The site on lactoylglutathione lyase poses a mixed chemical problem: a binder must cover hydrophobic and aromatic side chains spread over strands and loops while accommodating the charged groups and exposed backbone among them.

Target sequence: MPTIVHFDLPVDDPERAKKFYEKLFDWKFDKVPMPTPYYLIETADMEGNPGVRGGMGKRGLPGKQVSNYIGVPSVDDYMAKVKKLGGNIIMQKTAVPGWGYLAICVDTENNTFGLWEEDRNAK

Starting minibinder, 65 residues: MSEFQKFYLELDGISLDRLRLSYRYWEFGPDVAYLSPEERKEYDAVSARMMELIEEKEAAEKAAQ

Folding the sequences together gives this model.
Amino acid sequence: MPTIVHFDLPVDDPERAKKFYEKLFDWKFDKVPMPTPYYLIETADMEGNPGVRGGMGKRGLPGKQVSNYIGVPSVDDYMAKVKKLGGNIIMQKTAVPGWGYLAICVDTENNTFGLWEEDRNAK
Amino acid sequence: MSEFQKFYLELDGISLDRLRLSYRYWEFGPDVAYLSPEERKEYDAVSARMMELIEEKEAAEKAAQ
Repeated sequence: MPTIVHFDLPVDDPERAKKFYEKLFDWKFDKVPMPTPYYLIETADMEGNPGVRGGMGKRGLPGKQVSNYIGVPSVDDYMAKVKKLGGNIIMQKTAVPGWGYLAICVDTENNTFGLWEEDRNAK
Repeated sequence: MSEFQKFYLELDGISLDRLRLSYRYWEFGPDVAYLSPEERKEYDAVSARMMELIEEKEAAEKAAQ
């Protein structure tokens, strides 16, 4: 079944947030070239196995909260299901060439979430 | 100059491996869906340039093998 494969963590001050989560959870951060400071987050479970990975970057919209990306077998199929179930699509299926497809949705509760389809042949 | 325009000018100096990571996660984030029309144009220009540079650097690496 589809599960969370990535989380997007918007923050007002990336260095302050990095220090907070490093001290609290020992999360590992890898700074990636972006227009503003952006970090990939590596997590592990209590047994040390790889956990859900995330991204953390400067908040663009006031009050925006963490968003989850759900891994799905087909973005097209799940976009249709989202609409049928009373949700909405705010960013249509977008290719990340060589990696997959994503879409951004809103559920019936006004929470934003992403759909992600892995496809190494995406164009 | 916007942050997108500044980043555009920096792209040539980014290694292929780091550029692939930037590109892989470029579309991730709910704020991308809310870019203004002006920001969207600059964002799309960066997207196109990153893909162009990735293709060039990949081709150069394959030719060197």

All structures and binding outcomes here come from computed models of the interface, and none has been tested by experiment. Each mutant is built on the best design so far, the incumbent, and compared with it.

## Mutant 1

Changing serine 22 to methionine, tryptophan 26 to valine, glutamate 27 to valine and aspartate 31 to asparagine sharply reduces predicted binding. The binder shifts, losing hydrogen bonds from positions 22 and 31 to the target backbone. Both valines meet target Trp99, and position 26 leaves target Met34 and Pro35.

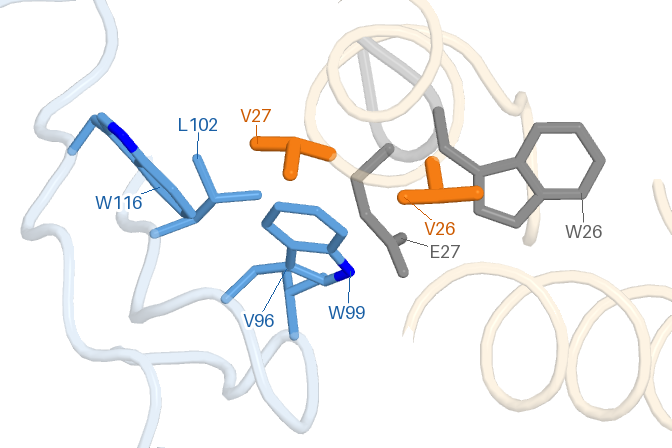
Glutamate 27 to valine and tryptophan 26 to valine near target Trp99 and Trp116, with old side chains gray (overlaid on the new pose), new ones orange and target residues blue. Only one of the repeated predictions is pictured each time, with dashes for its possible hydrogen bonds; a bond that most other predictions lack is treated as absent in the text.

## Mutant 2

With arginine 18 to methionine, arginine 24 to valine, glutamate 27 to methionine and valine 32 to glycine, the design ranks far worse. It cannot be placed reliably. Losing binder Arg18's salt bridge to target Asp30 may contribute.

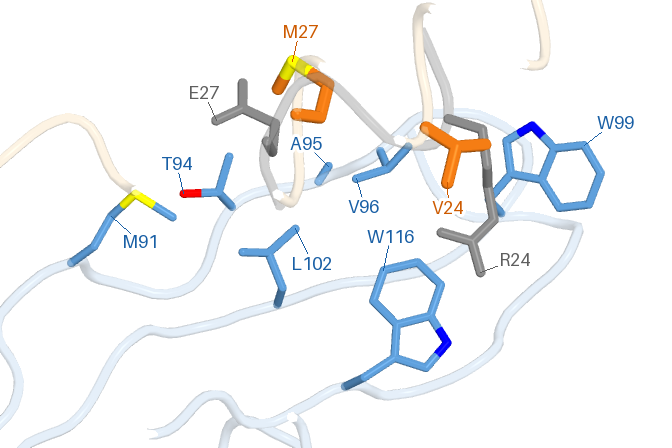
Glutamate 27 to methionine and arginine 24 to valine, overlaid on the incumbent's pose near target Val96 and Trp99.

## Mutant 3

Predicted affinity decreases steeply with arginine 24 to isoleucine, phenylalanine 28 to methionine, proline 30 to lysine and methionine 51 to valine. The binder moves, and position 28 leaves target His6, Leu102 and Trp116. New contacts with target Trp99 apparently do not compensate.

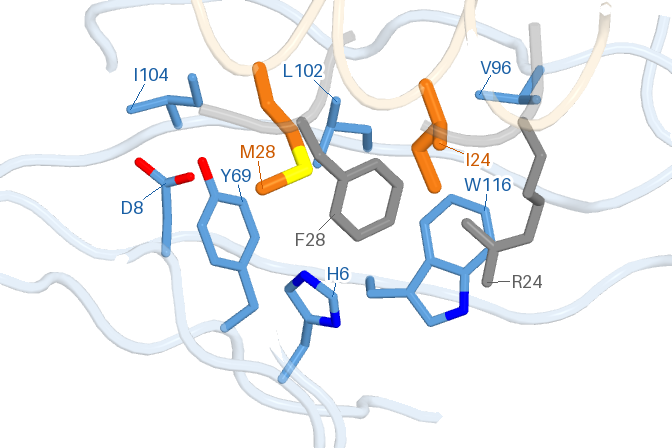
Phenylalanine 28 to methionine and arginine 24 to isoleucine, with target Tyr69, Val96 and Trp116.

## Mutant 4

Combining arginine 24 to lysine, tryptophan 26 to phenylalanine, glutamate 27 to isoleucine and alanine 33 to proline improves predicted binding, and all four are carried forward. Binder Lys24 adds target Val96 to its contacts, while binder Pro33 reaches target Ile104. Isoleucine removes a charge beside target Val96, plausibly suiting that nonpolar patch, although no single change can be credited.

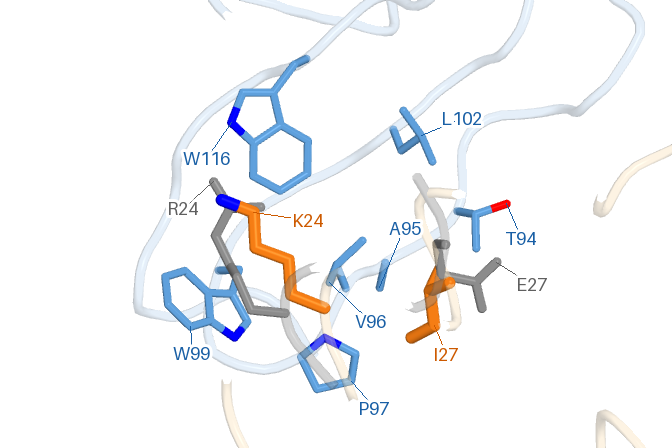
Glutamate 27 to isoleucine and arginine 24 to lysine, with target Val96, Trp99 and Trp116.

## Mutant 5

The pair lysine 24 to valine and isoleucine 27 to serine underperforms badly in silico. On the second helix, binder Val24 keeps target Trp99 but loses target Val96 and Trp116. Valine is probably too short to span them, and serine offers little nonpolar surface.

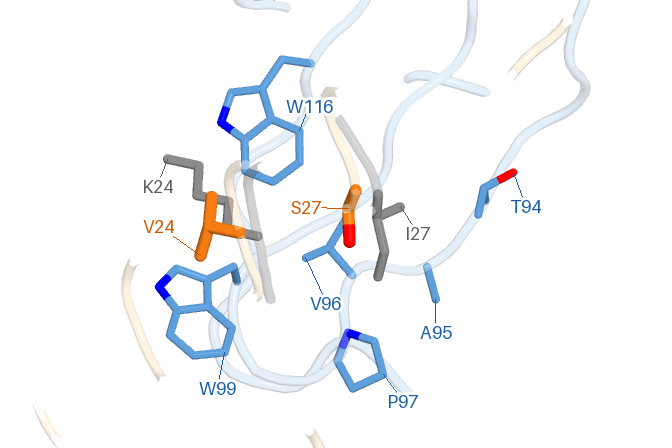
Isoleucine 27 to serine and lysine 24 to valine, with target Val96 and Trp99.

## Mutant 6

Changing phenylalanine 26 to glutamine and tyrosine 34 to valine greatly reduces predicted binding. No dependable complex emerges. The original rings cover separate target patches, Met34 with Pro35 and Leu61 with Ile90, so either loss could matter.

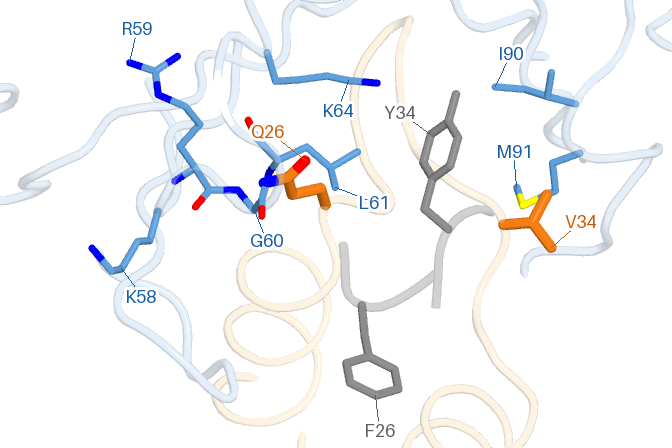
Tyrosine 34 to valine and phenylalanine 26 to glutamine, overlaid on the incumbent's pose, with target Leu61 and Ile90.

## Mutant 7

The mutant carrying phenylalanine 26 to tyrosine, proline 30 to alanine and aspartate 31 to proline ranks worse. Binder Tyr26 keeps the same partners, but loop positions 30 and 31 lose target Asp8 and Gly60. Moving the proline may reshape this loop unfavorably.

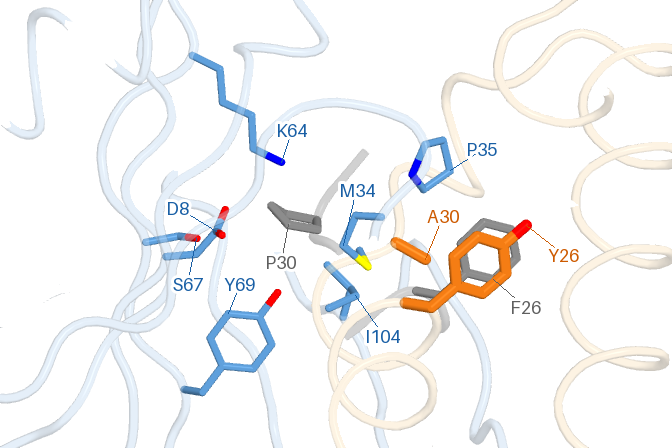
Phenylalanine 26 to tyrosine and proline 30 to alanine, with target Asp8, Met34 and Pro35.

## Mutant 8

Predicted affinity decreases with phenylalanine 7 to tyrosine, tyrosine 23 to arginine, phenylalanine 28 to tyrosine and methionine 51 to isoleucine. Position 51 leaves target Pro97, yet most packing survives and binder Tyr7 gains a hydrogen bond to the target backbone. The contacts do not clearly explain the decline.

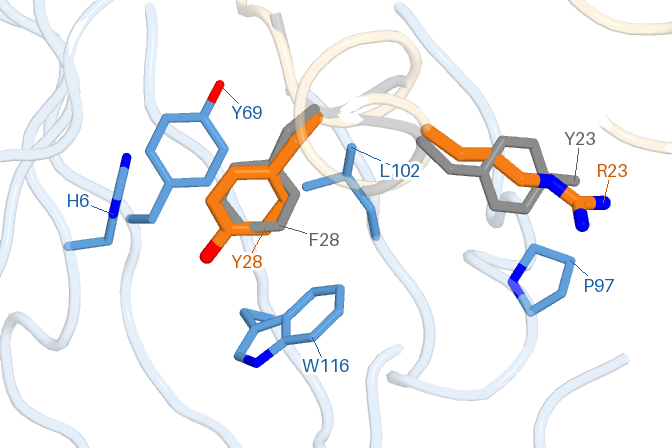
Phenylalanine 28 to tyrosine and tyrosine 23 to arginine, with target Tyr69, Pro97 and Trp116.

## Mutant 9

Together, phenylalanine 7 to methionine, isoleucine 14 to alanine and tyrosine 34 to histidine rank far worse. The binder's placement becomes uncertain. In the incumbent, positions 7 and 14 both rest against target Pro33, and thinning that cover may contribute.

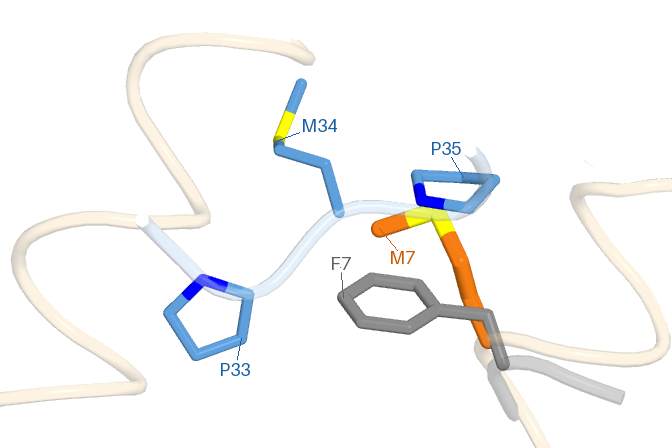
Phenylalanine 7 to methionine, overlaid on the incumbent's pose beside target Pro33, Met34 and Pro35.

## Mutant 10

With phenylalanine 28 to methionine and glycine 29 to aspartate, predicted affinity increases, giving a new incumbent. Binder Met28 retains target His6, Tyr69, Leu102 and Trp116, so its poor fit in mutant 3 probably reflects context. Binder Asp29 only grazes the target, but nearby Asp31 gains a salt bridge to target Lys64, suggesting that the loop adjusts.

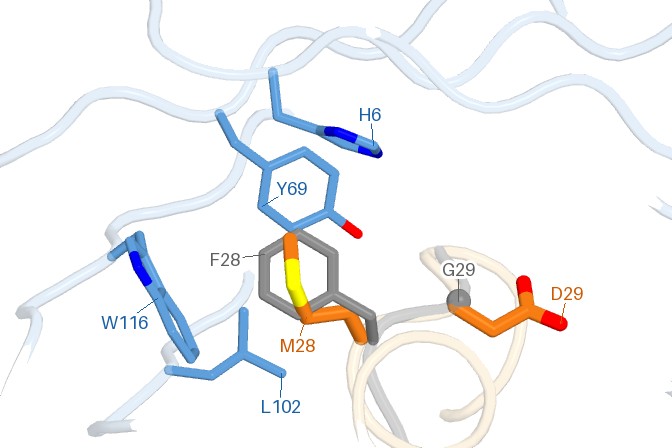
Phenylalanine 28 to methionine and glycine 29 to aspartate, with target His6, Tyr69, Leu102 and Trp116.

## Mutant 11

Predicted binding is reduced by serine 22 to glycine, proline 30 to phenylalanine and aspartate 31 to tryptophan. The serine's hydrogen bond to target Pro33 and the salt bridge to target Lys64 disappear. Binder Phe30 reaches target Met91 and Ile104, seemingly too little in exchange.

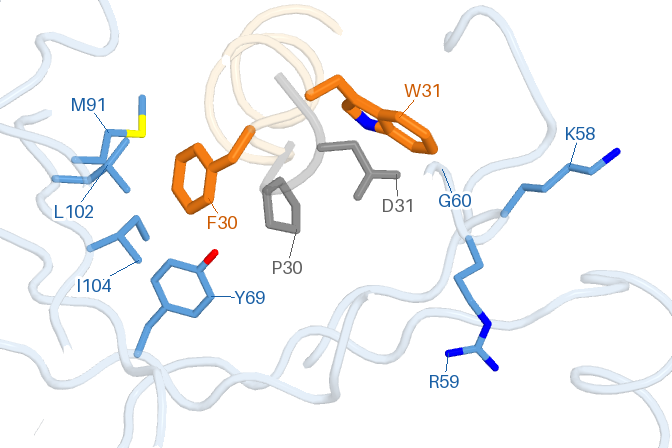
Proline 30 to phenylalanine and aspartate 31 to tryptophan near target Tyr69 and Met91, with the incumbent overlaid on the new pose.

## Mutant 12

Changing aspartate 12 to glutamate, serine 22 to alanine, methionine 28 to phenylalanine and aspartate 29 to phenylalanine sharply decreases predicted affinity. Binder Ala22 lacks the hydroxyl that bonds to target Pro33, and position 28 loses target Tyr69. Binder Phe29 finds no lasting partner, probably leaving its ring exposed.

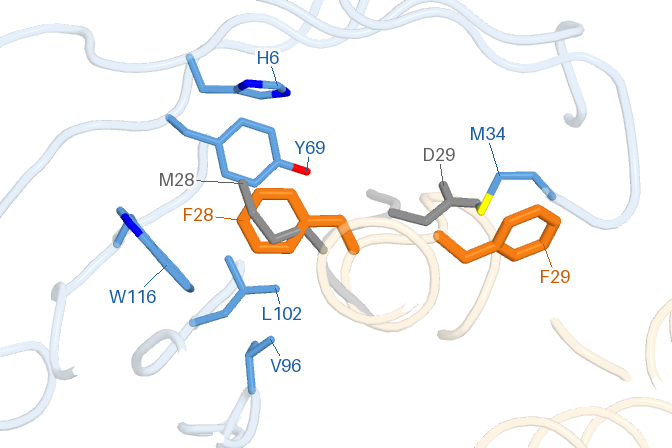
Methionine 28 to phenylalanine and aspartate 29 to phenylalanine, with target His6 and Tyr69.

## Mutant 13

The combination of glutamate 3 to aspartate and phenylalanine 7 to methionine underperforms in silico. Both first-helix positions keep their partners, while binder Met28 loses target Leu102. The local contacts leave the result unexplained.

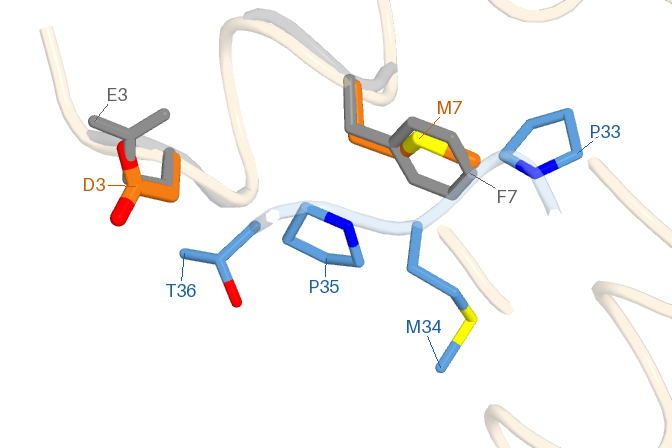
Phenylalanine 7 to methionine and glutamate 3 to aspartate, along target Pro33 through Thr36.

## Mutant 14

With phenylalanine 4 to tyrosine, tyrosine 23 to leucine and tyrosine 43 to histidine, the design ranks better and becomes the incumbent. Positions 4 and 23 still lie against target Pro35 and Pro97, respectively, and position 43 makes no persistent contact. Binder Leu21 gains target Trp99, which may help, but the cause is unclear.

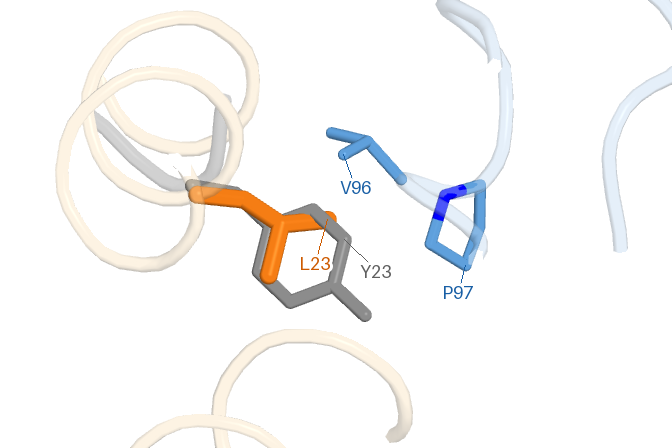
Tyrosine 23 to leucine, beside target Val96 and Pro97.

## Mutant 15

Changing leucine 21 to isoleucine, isoleucine 27 to phenylalanine, valine 32 to alanine and proline 33 to methionine reduces predicted binding. Position 21 trades target Trp99 for target Val32, and binder Ala32 loses target Met91. Binder Pro30 also gives up its backbone hydrogen bond to target Lys64, suggesting a less well seated loop.

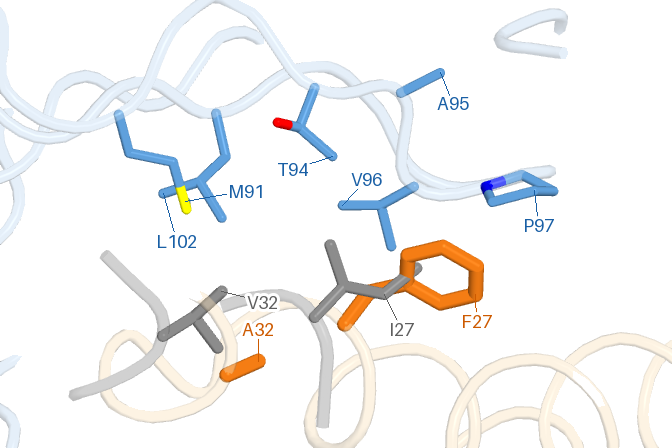
Isoleucine 27 to phenylalanine and valine 32 to alanine, with target Met91, Val96 and Pro97.

## Mutant 16

The design with lysine 24 to arginine, isoleucine 27 to proline, aspartate 31 to asparagine and tyrosine 34 to phenylalanine ranks far worse. Neutral binder Asn31 forfeits the salt bridge to target Lys64, and binder Phe34 cannot hydrogen-bond to target Thr112. Proline may also strain the second helix.

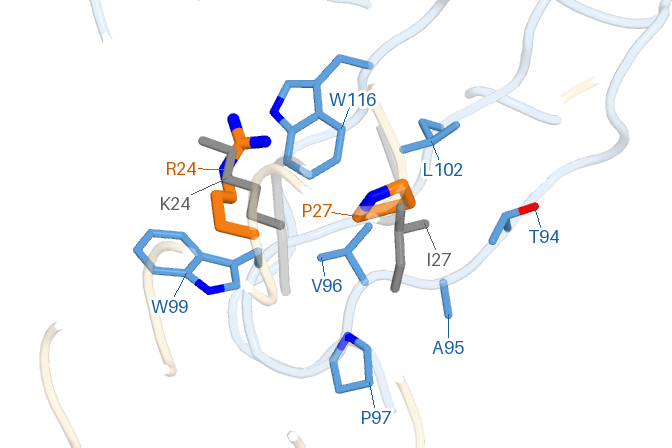
Isoleucine 27 to proline and lysine 24 to arginine, with target Val96, Trp99 and Leu102.

## Mutant 17

Predicted affinity decreases with phenylalanine 7 to methionine and arginine 18 to lysine. Binder Met7 keeps its partners, but binder Lys18 loses both the salt bridge to target Asp30 and the hydrogen bond to target Lys31. Positive charge alone appears insufficient, though methionine may share the blame.

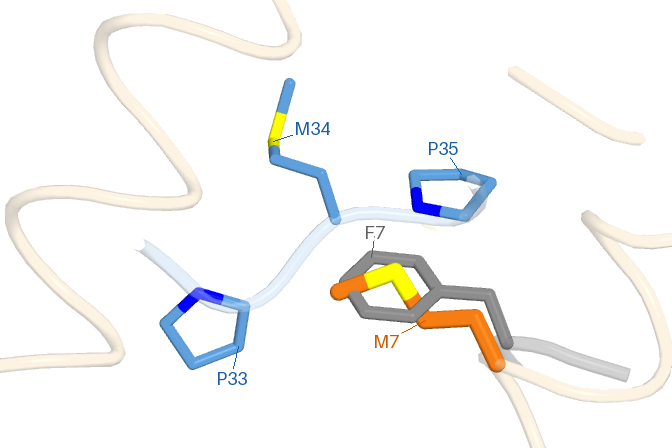
Phenylalanine 7 to methionine, beside target Pro33, Met34 and Pro35.

## The best design

Mutant 14, which also carries the changes of mutants 4 and 10, is the best overall. It far outperforms the starting design in silico, and its interface is predicted with confidence.

Final sequence: MSEYQKFYLELDGISLDRLRLSLKYFIMDPDVPYLSPEERKEHDAVSARMMELIEEKEAAEKAAQ

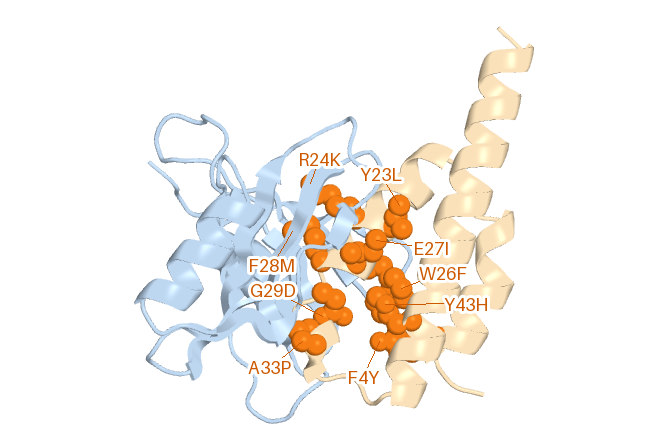
The final complex, with the target pale blue, the binder pale orange and side chains that differ from the start as orange spheres.

## What the predictions favor

The predictions favor a second helix that lays long or nonpolar side chains across the target's hydrophobic surface. Binder Lys24 spans target Val96, Trp99 and Trp116, flanked by binder Leu21, Leu23 and Ile27, while binder Met28 sits among target His6, Tyr69, Leu102 and Trp116. Aromatic rings at binder positions 4, 7 and 26, together with Ile14, cover the target loop from Pro33 to Pro35. Prolines at binder positions 30 and 33 hold a loop against the target's strands.

Around this packing, the models favor specific polar groups: arginine at 18 for target Asp30, serine at 22 for the target Pro33 backbone, aspartate at 31 for target Lys64 and tyrosine at 34 for target Thr112.

Because every mutant combines changes, these preferences are inferences. They argue against shortening position 24, replacing the rings at 7, 26 or 34 with smaller side chains, removing binder Pro30 or stripping the polar groups that pair with the target.